# Fitting a minibinder to a helix on a CopG family protein

How does a small protein grip a patch of exposed hydrocarbon ringed by charges of both signs? It has to cover the greasy side chains without stranding the polar groups beside them. That is the problem posed by this site on a ribbon-helix-helix protein of the CopG family from Rhodococcus marinonascens. All structures and outcomes here come from computer prediction, and none has been measured in the lab.

Target sequence: MTEEKPGRIPVGRPVGLRFDHETKRSLDLMAAQFGRRRVGAVLRVAARRLVAHPEGIGNALAEQRRLSRGRTPAVYHVRINVHLDEDLLDTIDTIGARVGADRVELMRLAVKRVLSDPGMLEEAVNHEIFRSEKNKTQLLRRHARLQERRRTQLD

Starting minibinder: SPLARILARVSAIRRALFRRAWRAFQRRSDGNPEEERRFNFLRRQFIEIRRFERFLERRLRRERRQ

A model of the two together, with the target as the first chain:
């Protein structure tokens, strides 16, 4: 295998999310502050804020559903894939079980909250980018140690 | 360094322009060409200042490697 895409290390579990067109435009504008392909970092911050502030999620969800009454599922046609840490995703699913929503609907709520209150977002997203790079470095070191262990065991 | 001070000022301007562009984006209504033109103007200004900011960031990194 000689053809590899360097520098891409998935951390966490991949999650398929769905948004309407206007939310995608909002995410793209928000992410443009941070550079290319930073929609993922914005989404991860949204997930962390949702988990960090679980109070009132049931009421916020009910309000979102009321405002969305009459919309068909086809309106959420924009698909975005994001990797979320296992602990974060498990907490989102636990919240979902308690309030009767799946992770896709909860993440739409999480994004709406971030886009409605963009204050302090730059700091939070930059911190998320830094944390993600730190996690990649740790995975690379662990992988290097495992490869070295395999090499010595074959002796 | 003079470059670091210039970059700090450019970053503050970029943040202010983003907030104005974001507000204009959130307030625009479907089919209102005047509001769409205002948003596009602010968006373009934000993109231009962000491009200049990135240029300064790269130059500062080079300066610090010496």
């Amino acid at each position: 295998m000689t053809e590899e895409k360097p520098g891409r290390i998935p951390v966490g579990r991949p999650v398929g999310l769905r948004f309407d067109h206007e939310t995608k435009r909002s995410l793209d504008l928000m992410a443009a502050q941070f550079g290319r392909r930073r929609v993922g970092a914005v989404l991860r911050v949204a997930a962390r804020r949702l988990v960090a502030h679980p109070e009132g999620i049931g009421n916020a969800l009910a309000e979102q559903r009321r405002l969305s009454r009459g919309r068909t599922p086809a309106v959420y046609h924009v698909r975005i894939n994001v990797h979320l840490d296992e602990d974060l995703l498990d907490t989102i699913d636990t919240i979902g079980a308690r309030v009767g929503a799946d992770r896709v609907e909860l993440m739409r709520l999480a994004v709406k909250r971030v886009l409605s209150d963009p204050g302090m977002l730059e700091e939070a997203v930059n911190h998320e980018i830094f944390r993600s790079e730190k996690n990649k470095t740790q995975l690379l070191r662990r992988h290097a140690r495992l490869q070295e262990r395999r090499r010595t065991q074959l002796d | 360094s003079p470059l670091a001070r210039i970059l700090a000022r450019v970053s503050a301007i970029r943040r202010a322009l983003f907030r104005r562009a974001w507000r204009a984006f959130q307030r625009r209504s479907d089919g209102n060409p005047e509001e769409e033109r205002r948003f596009n103007f602010l968006r373009r200004q934000f993109i231009e200042i962000r491009r200049f900011e990135r240029f300064l960031e790269r130059r500062l990194r080079r300066e610090r490697r010496q």

The target offers a helical stretch from Glu22 to Phe34, with Leu29 and Met30 at its nonpolar center, and Leu115, Pro118 and Glu122 nearby. The 66-residue, arginine-rich binder meets it with two helices joined by a loop. Each candidate is an edit of the template, meaning the best design so far, and is compared with it.

## 1. Glu35Val

Glu35Val scores below the template. Binder Glu35, in the second helix, has no lasting contact with the target, yet with valine the model cannot place the binder reliably. Contacts do not explain this, though valine's branched side chain may suit a helix less well.

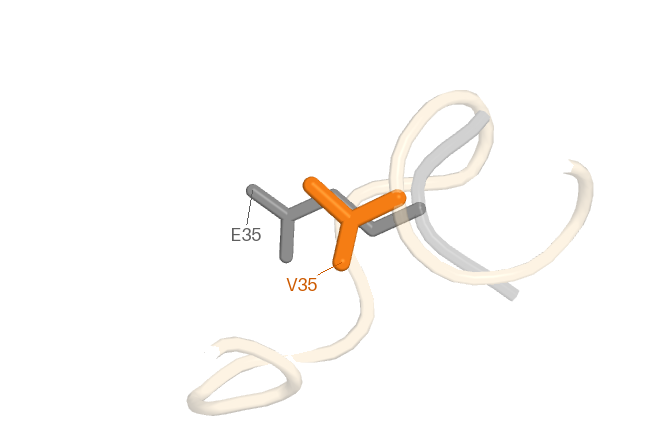
Glu35Val overlaid on the earlier pose, with the old side chain gray and the new one orange; target residues, blue in these close-ups, are too distant to appear. In every panel, a dashed line is a polar contact in that particular model; the text counts only contacts that most of the models share.

## 2. Ser29Pro

Ser29Pro is disfavored by the calculation. The binder's Ser29 lies in the loop and holds no steady grip on the target, but the proline version has an uncertain binding position. Proline restricts the backbone and removes an amide hydrogen, which could disturb the turn between the helices.

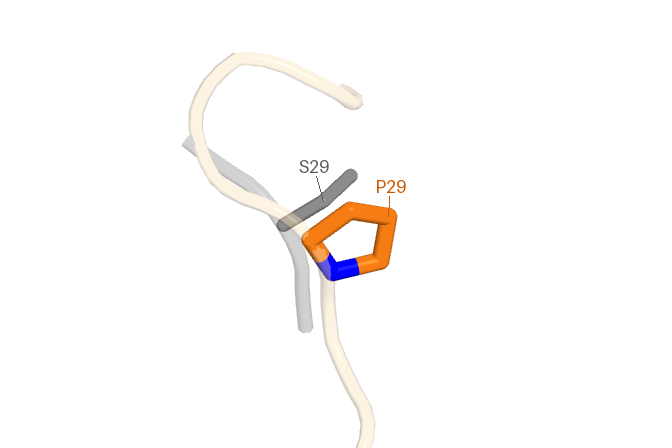
Ser29Pro overlaid on the earlier pose, with no target residue near enough to draw.

## 3. Phe46His

Phe46His brings a predicted loss. From the binder's second helix, Phe46 rests against target Ala32 and Gln33, whereas histidine yields no dependable arrangement. A smaller, more polar ring is probably a poorer cover for the alanine methyl group.

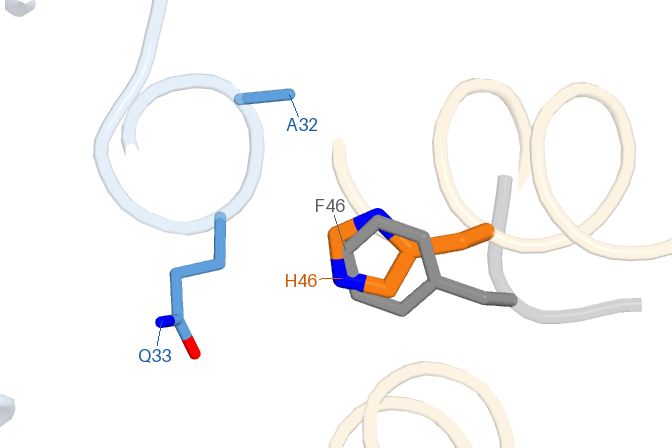
Phe46His beside target Ala32 and Gln33.

## 4. Phe25Tyr

With Phe25Tyr, predicted affinity is lower. Binder Phe25, late in the first helix, lies across target Arg25, Ser26 and Leu29. Tyrosine adds only a hydroxyl, yet the modelled complex becomes doubtful. Perhaps there is little room at the tip of the ring.

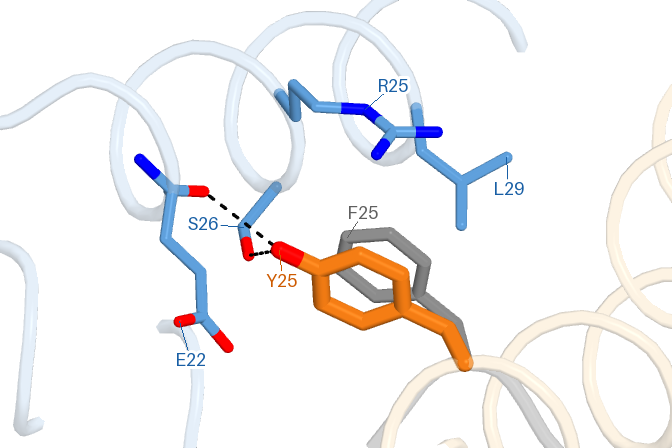
Phe25Tyr with target Glu22, Arg25, Ser26 and Leu29.

## 5. Trp22Gln

Trp22Gln is predicted to impair binding. Trp22, on the binder's first helix, spans target Ser26, Leu29, Met30, Leu115 and Pro118. Glutamine offers nothing like the broad indole face, which may be why no convincing complex emerges. The starting design remains the template.

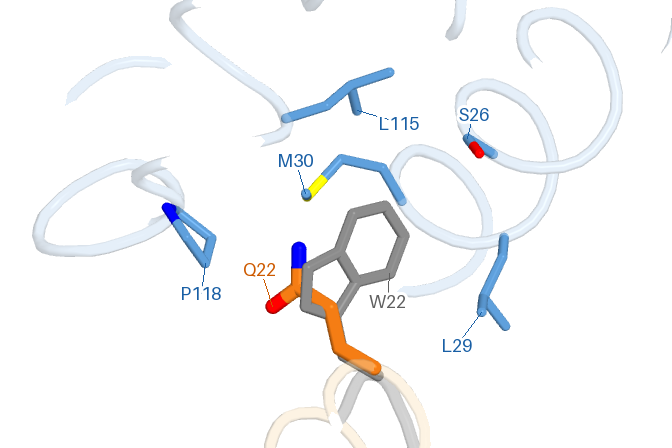
Trp22Gln overlaid on the earlier pose, among target Ser26, Leu29, Met30, Leu115 and Pro118.

## 6. Arg54Glu

Arg54Glu gives a large predicted gain and becomes the template. Arg54, on the binder's second helix, had no persistent partner on the target, and the glutamate only grazes target Gly35. Elsewhere, binder Arg14 gains a hydrogen bond to target Gln33.

So light a touch hardly accounts for the gain. Charge may: the target's loop here carries Arg36 and Arg38, and the binder is itself strongly positive, so an acid could ease repulsion without forming a salt bridge.

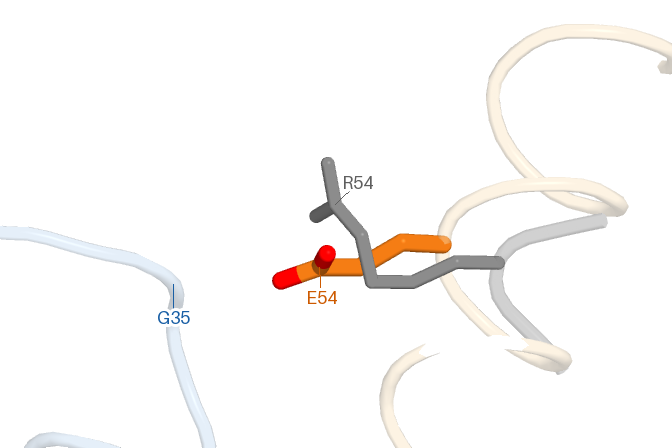
Arg54Glu near target Gly35.

## 7. Phe39Trp

Phe39Trp scores far below the new template. Both rings reach from the binder's second helix to target Leu29, so the contacts leave the drop unexplained. The bulkier indole may fit this space less comfortably while gaining no new partner.

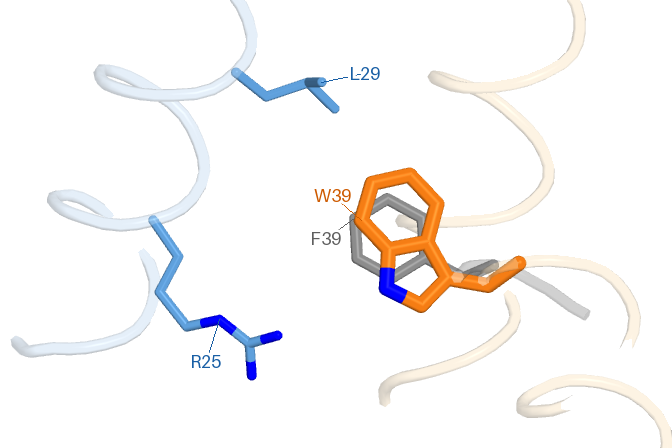
Phe39Trp next to target Arg25 and Leu29.

## 8. Arg28Asn

The calculation strongly disfavors Arg28Asn. In the binder's loop, Arg28 forms a salt bridge with target Glu22, although it also sits near the like-charged target Arg25. Short, neutral asparagine can make no such bridge, and the binder's placement becomes unreliable. The attraction seems to matter more than the repulsion in this template.

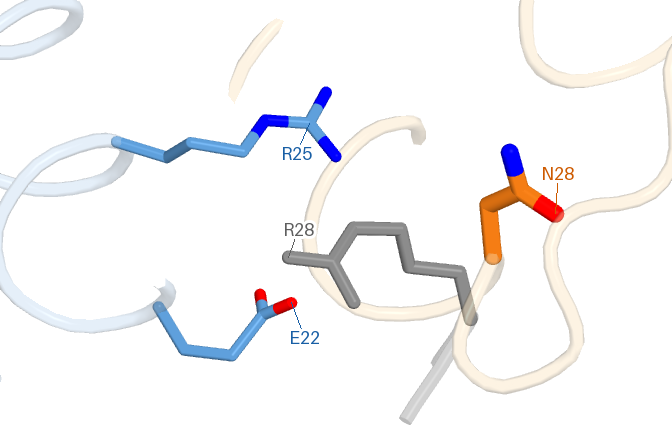
Arg28Asn with target Glu22 and Arg25.

## 9. Phe25His

Phe25His scores about level with the template and is not kept. The histidine still lies against target Ser26 and Leu29 and adds a hydrogen bond to the serine, but gives up phenylalanine's contact with target Arg25. The new polar bond and the reduced packing may roughly cancel.

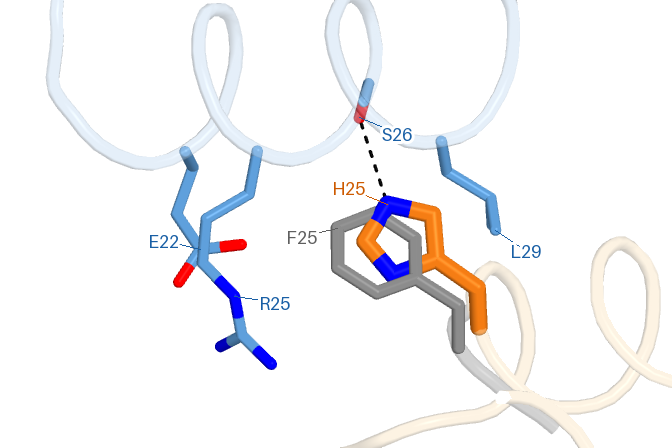
Phe25His among target Glu22, Arg25, Ser26 and Leu29.

## 10. Phe18Glu

Predicted affinity is much lower with Phe18Glu. Phe18, in the binder's first helix, covers target Leu29, Met30 and Gln33, and with glutamate the model finds no trustworthy fit. Burying a carboxylate against leucine and methionine would strip away its water and offer no countercharge, a likely reason for the loss.

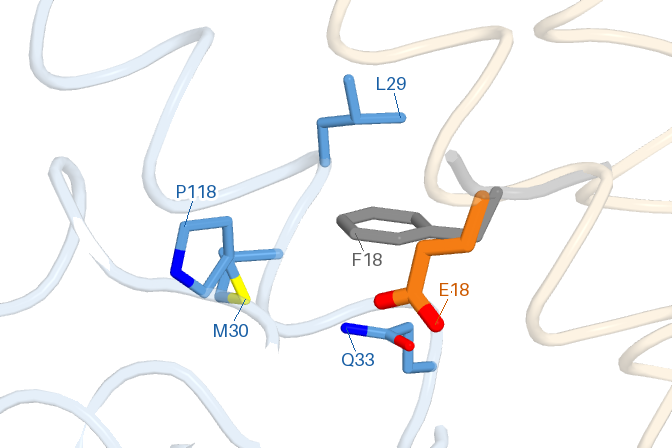
Phe18Glu overlaid on the earlier pose, with target Leu29, Met30, Gln33 and Pro118.

## 11. Glu36Ala

Glu36Ala produces a large predicted loss. Glu36, early in the binder's second helix, forms a salt bridge with target Arg25, while alanine makes no lasting contact. Binder Arg14 also loses its hydrogen bond to target Gln33, and binder Phe46 slips off target Leu29. The bridge therefore appears to help position the binder as a whole.

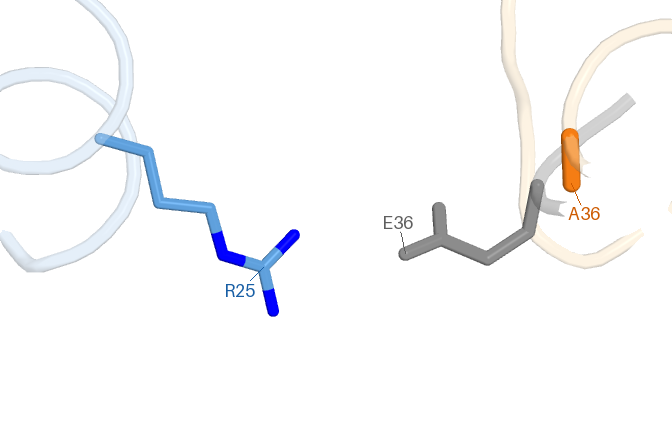
Glu36Ala opposite target Arg25.

## 12. Leu42Asp

Leu42Asp is favored by the calculation and joins Arg54Glu in the template. Neither side chain at this position in the binder's second helix steadily touches the target, so contacts supply no explanation. As with Glu54, trimming the binder's excess positive charge is one possibility.

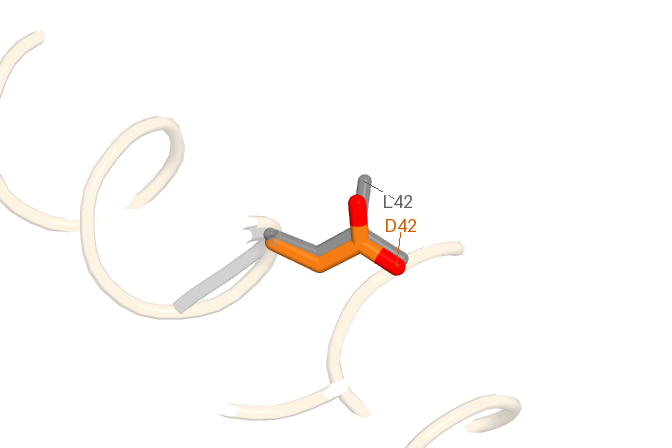
Leu42Asp, with no target residue close enough to show.

## 13. Phe25His

Phe25His, now in the presence of Asp42, is predicted to improve binding and is carried forward. This time the histidine keeps all of phenylalanine's partners, target Arg25, Ser26 and Leu29, while adding the hydrogen bond to Ser26.

The wider interface shifts too. Binder Phe39 reaches target Arg25, and binder Arg43 settles against target Asp28 and Ala32. Target Gln33 loses its hydrogen bond with binder Arg14, along with its packing and backbone hydrogen bond with binder Arg50. The template differs from that of candidate 9 only by Asp42, so histidine's value appears to depend on its surroundings.

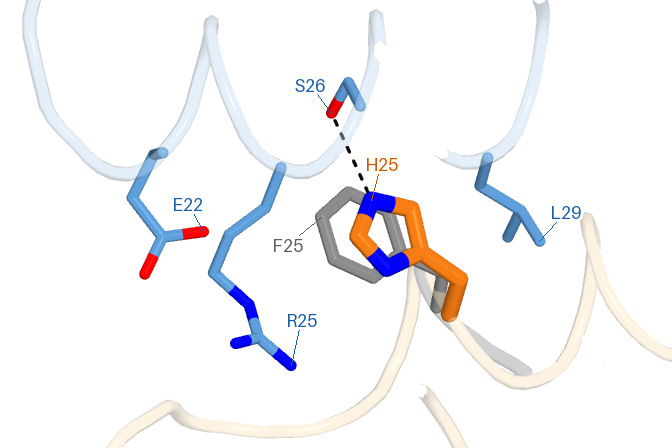
Phe25His with target Glu22, Arg25, Ser26 and Leu29.

## 14. Arg50Leu

Arg50Leu is predicted to impair binding severely. In the template, Arg50 extends from the binder's second helix to target Phe34 and Gly35, while leucine meets target Ala32 instead. Binder Arg15 loses its salt bridge to target Glu122, and binder Arg43 leaves target Asp28 and Ala32. A long side chain with a polar tip may suit the end of the target's helix better than a short, greasy one.

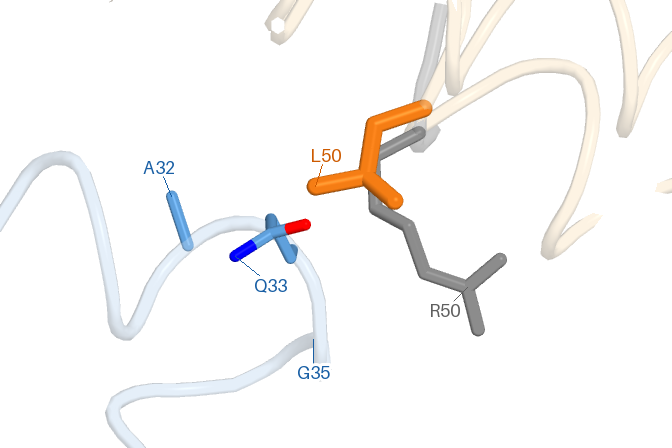
Arg50Leu with target Ala32, Gln33 and Gly35, the old binder overlaid on the new pose.

## 15. Asp30His

Asp30His scores below the template. The binder's loop residue Asp30 sits near target Glu22, an apparent charge clash, and histidine merely brushes that glutamate. Binder Arg50 recovers its packing and backbone hydrogen bond with target Gln33, but binder Arg43 leaves target Asp28 and Ala32, and binder Ile47 also leaves Ala32. Any relief from repulsion seems outweighed, perhaps because aspartate helps shape the loop.

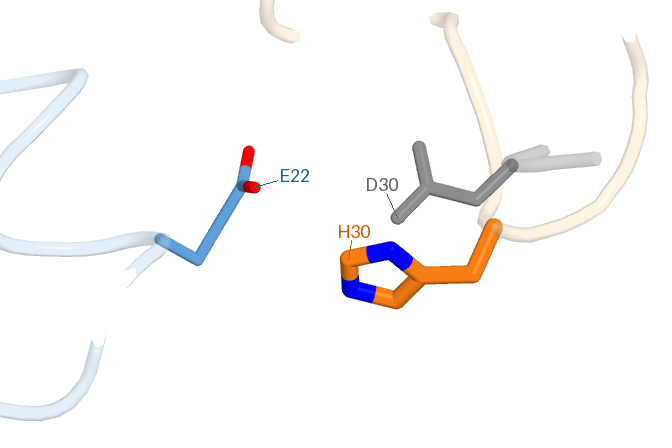
Asp30His near target Glu22, the old binder overlaid on the new pose.

## 16. Arg15Asn

Arg15Asn leads to a steep predicted loss. Arg15, on the binder's first helix, forms a salt bridge with target Glu122, whereas asparagine holds on to nothing. The second helix changes as in candidate 15, with binder Arg50 returning to target Gln33 and binder Arg43 and Ile47 losing the same contacts. Arginine's reach and charge probably anchor this edge of the site.

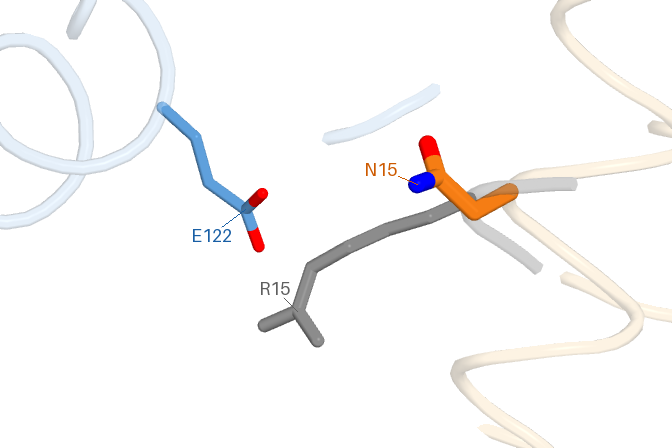
Arg15Asn facing target Glu122.

## What this target wants from a binder

The best design is candidate 13, carrying Arg54Glu+Leu42Asp+Phe25His. It scores far above the starting design, and its interface is predicted with confidence.

Final sequence: SPLARILARVSAIRRALFRRAWRAHQRRSDGNPEEERRFNFDRRQFIEIRRFEEFLERRLRRERRQ

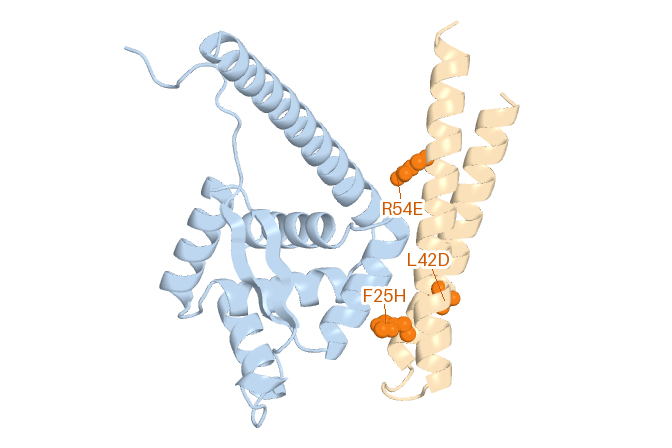
The final complex, with the target pale blue, the binder pale orange and the side chains that differ from the start as orange spheres.

The predictions favor an aromatic core around target Leu29, built from binder Phe18, Trp22, Phe39 and Phe46. Phe18 and Trp22 also cover target Met30, and Phe46 covers target Ala32. At binder position 25, a compact ring that can hydrogen-bond to target Ser26 is preferred, though histidine's advantage shows only with Asp42 present.

At the rim, they favor long, charged side chains: binder Arg14 and Arg15 for target Glu122, and binder Glu36 for target Arg25. Binder Arg43, Ile47 and Arg50 line the target from Asp28 to Arg36. Acids at binder positions 42 and 54 are favored despite little or no direct contact. Binder Arg28 also looks worth keeping, although its bridge to target Glu22 is absent from the final model.

The calculations argue against polar replacements at binder positions 18, 22 and 46, larger side chains at 25 and 39, and short, neutral ones in place of the salt bridge partners or Arg50. They also urge caution in and near the binder's loop, where Ser29, Asp30 and Glu35 look dispensable from their contacts, yet replacing each lowers predicted affinity.